# A nanobody against Xenopus D-dopachrome decarboxylase

The target was D-dopachrome decarboxylase from Xenopus tropicalis: PFVELDTNLPPQQVPQDLAEKLCSATATILSKPRERVNVTVRTGVSMVVGGSCAPCTQLLVSSIGVVGTAEQNKEHSAKFFQFLTENMGLEQDRILLRFVPLEPWQVGKKATVMTFL

The starting nanobody was: QVQLVESGGGLVQAGGSLRLSCAASRYIVSLIDVAWFRRAPGKEREFVAAIDWFRESTYYADSVKGRFTISRDHAKNTVSLQMNSLRPEDTAVYYCAILGFYLRRSLEERVRYWGQGTRVTVSA

Predicted starting complex, target first:
């Protein structure tokens, strides 16, 4: 799984270990080995959410196999919102999630695609 | 809406043991920081123990070190406080609390949600 977090919070206002925390949380939420979770955190980004520049975050979750249905994503959403509200101090109306299902041929690894690995 | 439910309180003789449990509705307990606080009659609420979800570090008030153990049960999605060698001065209402992320704040100021409390009475 790939997880990308964008926030307009400056780096000094988020936990210094946020990327590692998000990696562990994602592994738990998606039931994947921690070693398979790839995280990017971008702080200090110019953002507008709900028409406002107030503190906010957007999380993009991309994965093969586990983000493919409305029912799965509803459960994932509740758990990711728990993580974000508790670890970034943001209210729910300042958070958005995007789920992107991936096919194996869309993921490059070891100079090939996951289809052949 | 989060609800914290403590259980396991009661009356016990000095030197005895009790195990408190805290369940959190709609939360994955293994992904949150949890603390126990207590309030004795006529006193202010005080910190007892905390567990950090990410590093699994535990912290204790000096008054309970070596006697109390905080732990997490992932299968039951609960946090427990094992209280051994209880003393009459441990008599209090014990509260479970979820801690949020707040820079440069005391543990009590980090509390997002409080439980309703469970009474522990230690008789001589």
């Amino acid at each position: 799984p790939f997880v990308e977090l964008d926030t307009n919070l400056p780096p000094q206002q988020v936990p210094q270990d946020l990327a590692e925390k998000l990696c562990s949380a994602t592994a738990t939420i998606l039931s994947k080995p921690r070693e398979r979770v790839n995280v990017t955190v971008r702080t200090g980004v110019s953002m507008v959410v709900g028409g406002s520049c107030a503190p906010c975050t957007q999380l993009l979750v991309s994965s093969i196999g586990v983000v493919g249905t409305a029912e799965q994503n509803k459960e994932h959403s509740a758990k990711f919102f728990q993580f974000l509200t508790e670890n970034m101090g943001l209210e729910q109306d300042r958070i958005l999630l995007r789920f992107v299902p991936l096919e194996p041929w869309q993921v490059g690894k070891k100079a090939t695609v996951m289809t052949f690995l | 809406q989060v609800q914290l439910v403590e259980s396991g309180g009661g009356l016990v003789q000095a030197g005895g043991s009790l195990r408190l449990s805290c369940a959190a509705s709609r939360y994955i307990v293994s992904l949150i920081d949890v603390a126990w606080f207590r309030r004795a009659p006529g006193k202010e609420r005080e910190f007892v123990a905390a567990i950090d979800w990410f590093r699994e570090s535990t912290y204790y008030a000096d008054s309970v070190k070596g006697r109390f153990t905080i732990s997490r049960d992932h299968a039951k999605n609960t946090v427990s406080l094992q209280m051994n060698s209880l003393r009459p001065e441990d008599t209090a209402v014990y509260y479970c609390a979820i801690l949020g992320f707040y820079l440069r704040r005391s543990l009590e100021e980090r509390v997002r949600y409080w439980g309703q409390g469970t009474r522990v009475t230690v008789s001589a």

The site spanned two helical stretches of the target, Glu20 to Ile29 and Lys79 to Met88, and the neighbouring segment from Gln13 to Asp17. It mixed nonpolar side chains with acidic ones such as Asp17 and Glu86. Residues are numbered sequentially along each chain, not by an antibody scheme. All structures and effects described here were computed, not measured.

## The CDR1 and CDR2 contacts

The first variant was Ile28Trp + Phe54Glu. Binder Ile28 had rested against target Lys79, with a backbone hydrogen bond to Gln82, while Phe54 covered target Asp17, Glu20, Lys21 and Ser24. The pair was expected to weaken binding. No reliable pose emerged, but a carboxylate beside two target acids may have been repelled, or the tryptophan may have been too bulky.

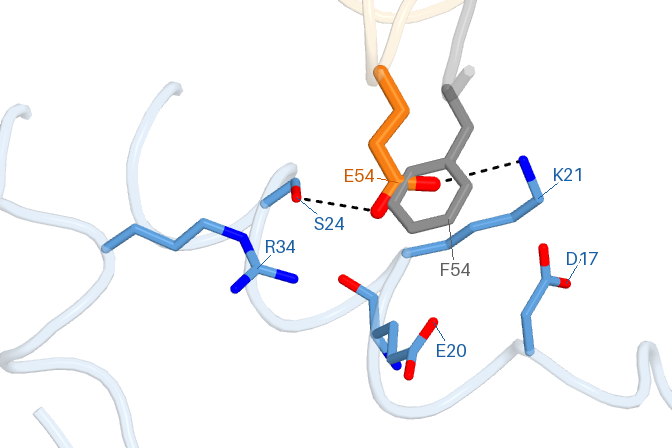
Phe54Glu near target Asp17, Glu20, Lys21 and Ser24, with the old side chain gray, the new one orange and target residues blue. The close-ups each come from a single predicted structure, whose polar contacts are dashed; the text goes by what most predictions agree on, which may be fewer bonds.

## CDR3 and the rim around target Glu86

Next came Ile32Asn + Phe101Leu. Binder Ile32 had only grazed target Gln82 and Glu86, whereas Phe101 lay on target Val14, Pro15, Asn87 and Met88 and hydrogen-bonded to Glu86 backbone to backbone. The predicted verdict was a badly impaired binder, with no dependable placement. Leucine may have covered too little of that patch, although the polar asparagine could also have been responsible.

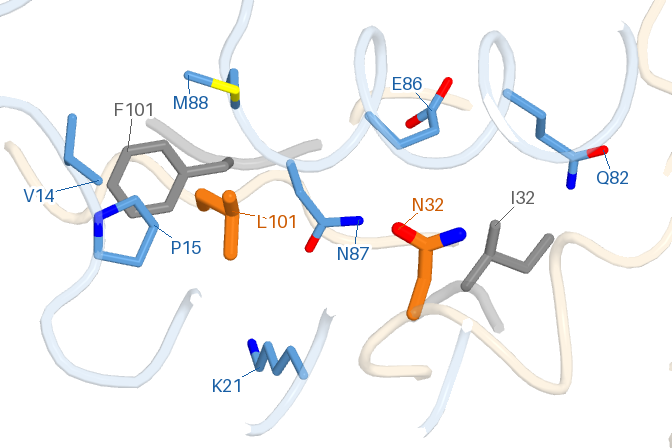
Phe101Leu and Ile32Asn, with target Val14, Pro15, Gln82, Glu86, Asn87 and Met88.

Ile32Pro + Gly100Leu changed two residues that just brushed target Glu86. Binding was computed to be weaker, and the pose was uncertain. Adding a proline and removing a glycine both restrict a backbone, so either might have distorted its loop.

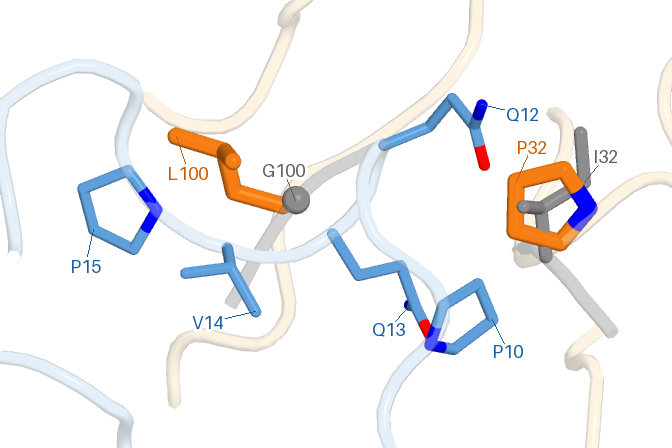
Gly100Leu and Ile32Pro, with the old binder superposed on the new pose, beside target Pro10 and Gln12 to Pro15.

In Leu99His + Leu103Ser, the first leucine had skimmed target Glu86 and the second had leaned on target Gln13. The variant was a large predicted loss for binding. Its contacts could not be read with confidence, but CDR3 may have needed one or both nonpolar side chains to hold its shape.

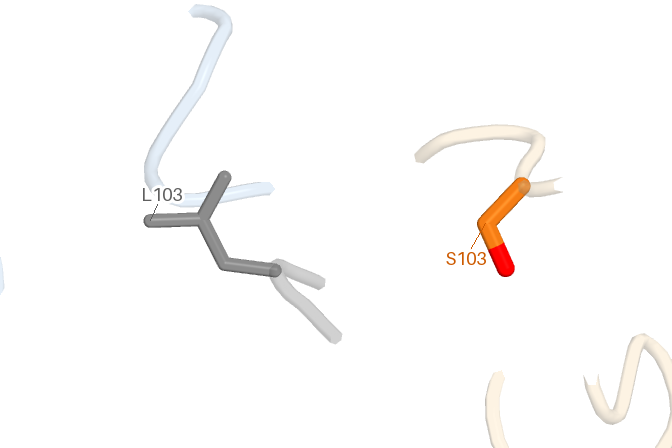
Leu103Ser, with the old binder superposed on the new pose and no target residue near enough to draw.

Leu103Met + Arg112Gln altered the same contact with target Gln13, along with an arginine that lay against target Glu86 and formed a salt bridge to it. This was expected to weaken binding greatly. No trustworthy pose remained. Loss of the charge pair was a plausible cause, but could not be separated from the methionine's effect.

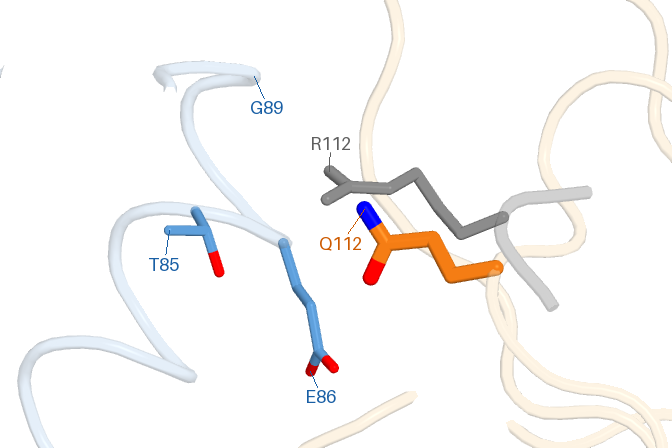
Arg112Gln, with target Thr85, Glu86 and Gly89.

Val29Leu + Phe101Tyr combined a binder position lacking steady target contact with the ring over target Val14, Pro15, Asn87 and Met88. The modelled verdict was a slightly improved binder, which replaced the start as the current lead. Tyr101 kept that packing and the backbone bond, while Leu29 still had no steady partner. Binder Ile32 settled onto target Glu86, and Phe54 lost its contact with target Asp17. The patch evidently accepted either ring, but the small gain could not be assigned to one substitution.

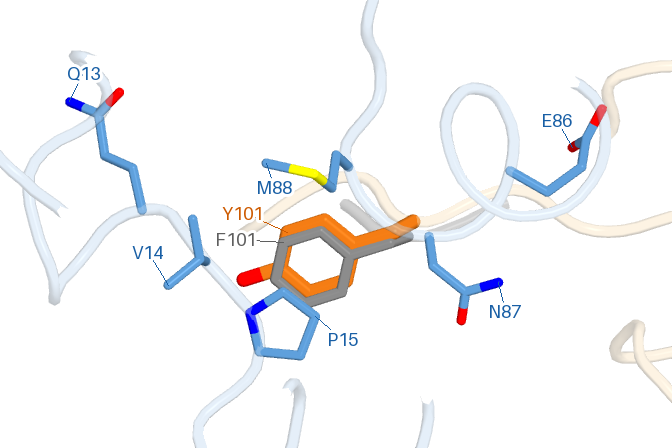
Phe101Tyr, with target Gln13 to Pro15 and Glu86 to Met88.

Ile28Gln + Ile98His, made on that lead, replaced the isoleucine at target Lys79 and Gln82 and another at the fringe of target Glu86. The computation gave far weaker binding and no clear docking arrangement. Polar groups at either position may have disturbed the packing that supported the loops.

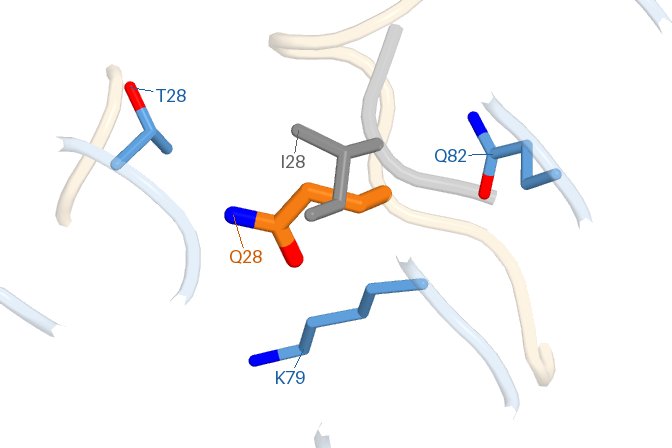
Binder Ile28Gln, with target Thr28, Lys79 and Gln82.

Ile32Pro + Tyr101Phe changed the isoleucine now resting on target Glu86 and removed the hydroxyl from the ring over target Val14 and Pro15. It was a large predicted loss, with the pose unresolved. Since phenylalanine had served in the starting design, proline was the likelier culprit, perhaps by bending CDR1, though it was never tried alone.

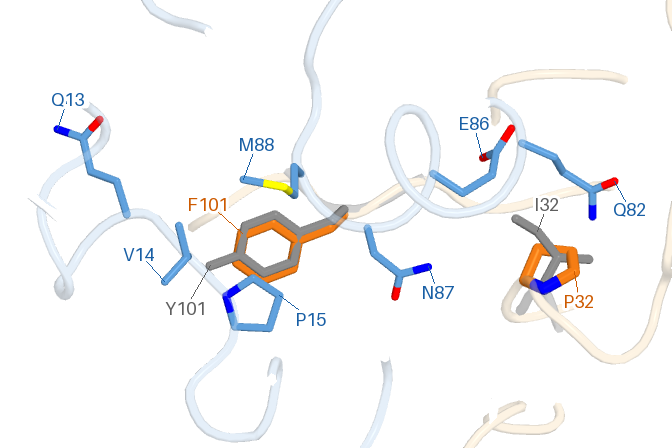
Tyr101Phe and Ile32Pro, with target Gln13 to Pro15, Gln82 and Glu86 to Met88.

Arg112His, on its own, replaced the arginine salt-bridged to target Glu86. It was expected to improve binding and became the current lead. His112 stayed against Glu86 and hydrogen-bonded to it. Binder Tyr101 also reached target Gln13, while Leu31 lost contact with target Ile29. The salt bridge was thus dispensable, and a compact hydrogen-bonding ring may simply have fitted better.

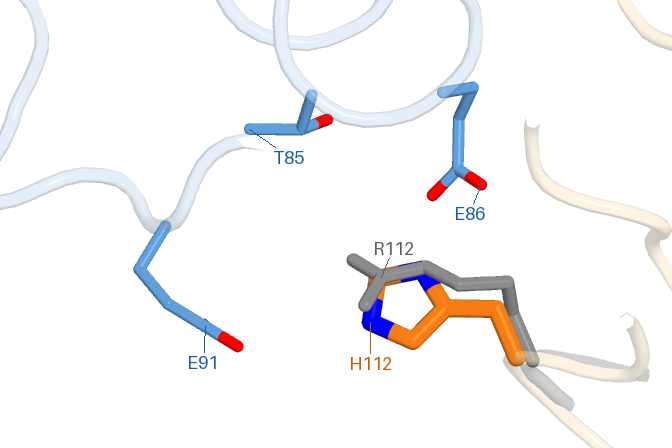
Arg112His, with target Thr85, Glu86 and Glu91.

## The middle of CDR3

Tyr101Ala + Ser106Asn removed the ring spanning target Gln13, Val14, Pro15, Asn87 and Met88, and changed a serine with no steady target contact. The predicted verdict was an impaired binder. Ala101 retained the backbone bond to target Glu86 but packed only against Asn87. Binder Trp53 lost a hydrogen bond to target Asn87, and new contacts, including Tyr102 with target Gly89, apparently did not compensate. Lost aromatic coverage was the most likely explanation, though it was not isolated.

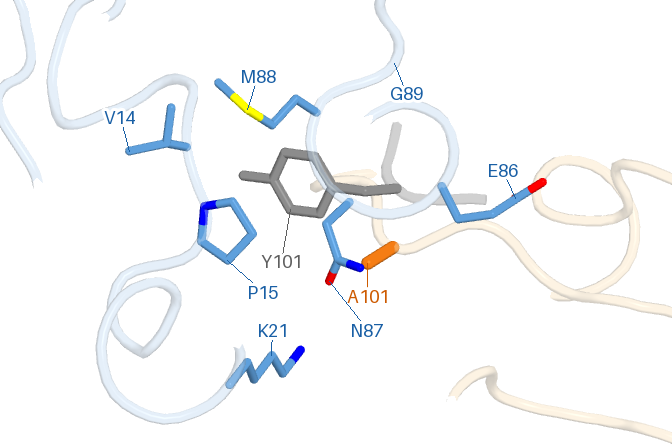
Tyr101Ala, with target Val14, Pro15, Lys21 and Glu86 to Gly89.

In Gly100Arg + Arg104Gly, the glycine had scarcely reached target Glu86 and the arginine had no steady target partner. Binding was computed to be tighter, and both substitutions passed into the current lead. Arg100 formed a salt bridge with target Glu91, Gly104 made no steady contact, and binder Leu31 gained a backbone hydrogen bond to target Asn87. With net charge unchanged, better placement of the arginine may have helped, as might flexibility at position 104.

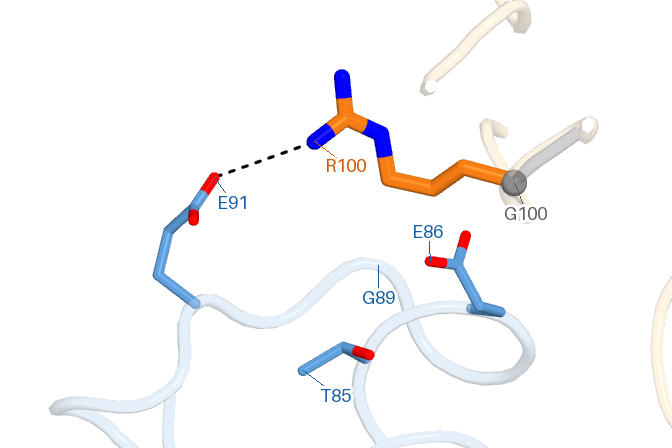
Gly100Arg, with target Thr85, Glu86, Gly89 and Glu91.

## Along the target helix from Lys79 to Glu86

Tyr27Lys replaced a ring that lay against target Gln82 and Glu86 and hydrogen-bonded to the latter. It was a predicted loss for binding. Lys27 found no steady partner, and binder Ile28 exchanged its backbone bond to target Gln82 for packing. A salt bridge appeared between binder Arg55 and target Glu20, but a flexible positive charge at position 27 seemed a poor substitute for tyrosine's flat surface and hydrogen bond.

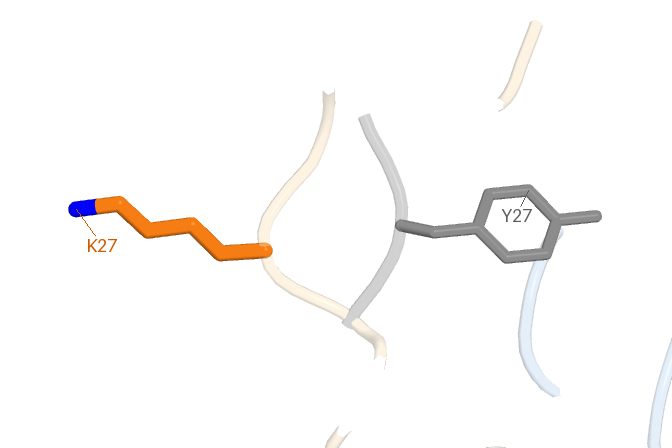
Tyr27Lys, with the old binder superposed on the new pose and no target residue within drawing range.

Leu99Lys changed a residue in only marginal contact with target Glu86. It was expected to weaken binding. Lys99 stayed equally marginal and formed no salt bridge. Among several shifts elsewhere, binder Ile28 and Leu31 lost their backbone bonds to target Gln82 and Asn87. The local contacts did not explain the result, though leucine may have supported the loops from within.

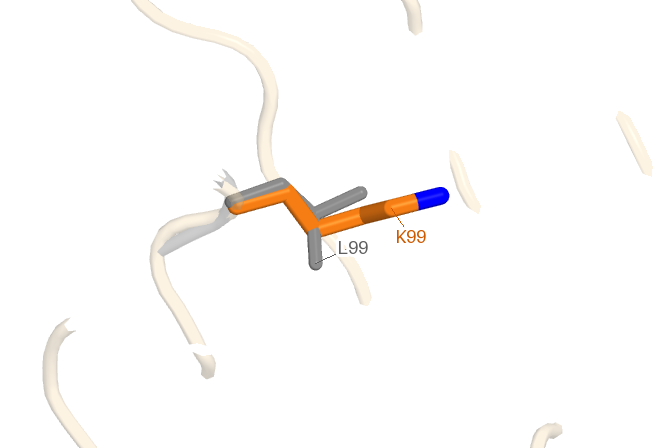
Leu99Lys, with no target residue close enough to show.

Ile28Glu + Arg100Gly changed the isoleucine beside target Lys79 and Gln82 and the arginine paired with target Glu91. The modelled verdict was an impaired binder. Glu28 preserved the packing and backbone bond without forming a salt bridge to Lys79, while Gly100 merely grazed target Glu86. Binder Arg55 switched from target Asp17 to Glu20. The result was consistent with a useful bridge to Glu91, although Glu28 may have carried its own cost.

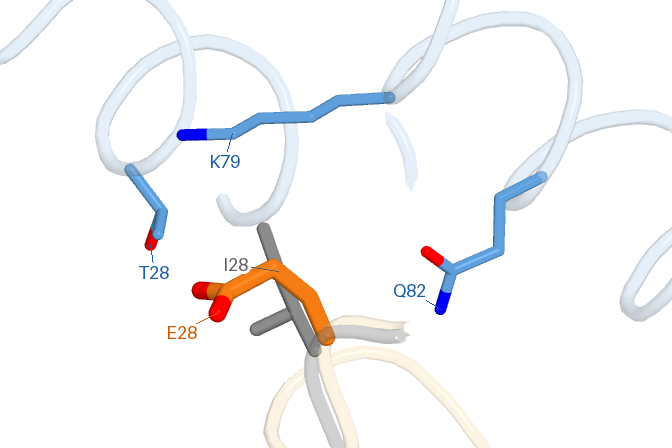
Binder Ile28Glu, with target Thr28, Lys79 and Gln82.

## The whole interface

The best design carried Val29Leu + Gly100Arg + Phe101Tyr + Arg104Gly + Arg112His. It was predicted to bind far better than the start, with moderate confidence in the modelled interface.

Its sequence was: QVQLVESGGGLVQAGGSLRLSCAASRYILSLIDVAWFRRAPGKEREFVAAIDWFRESTYYADSVKGRFTISRDHAKNTVSLQMNSLRPEDTAVYYCAILRYYLGRSLEERVHYWGQGTRVTVSA

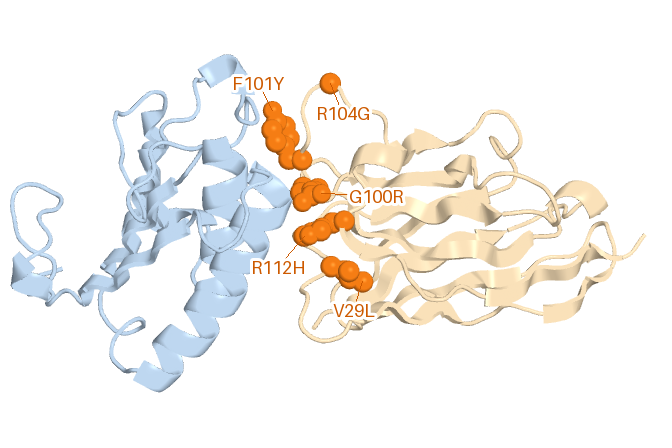
The final complex, with the target pale blue, the binder pale orange and side chains that differ from the start as orange spheres.

The predictions favored a binder that surrounded target Glu86 with packing and hydrogen bonds, supplied by Tyr27, Ile32, Ile98, His112 and the backbone of residue 101. Histidine was preferred to arginine at 112. They also favored designs with an aromatic ring at 101, over target Val14, Pro15, Asn87 and Met88, and with Arg100 reaching target Glu91, accompanied by Gly104. Binder Leu31, Trp53 and Phe54 provided nonpolar cover along the other helix, and Arg55 paired with target Asp17, though none of these was varied alone.

The predictions argued against lysine at binder positions 27 and 99, so a nearby acid was not reason enough to add positive charge. Less certainly, because the substitutions came in pairs, they disfavored proline at 32, a smaller nonaromatic residue at 101, an acid at 54, and polar replacements for the isoleucines and leucines tested in the loops.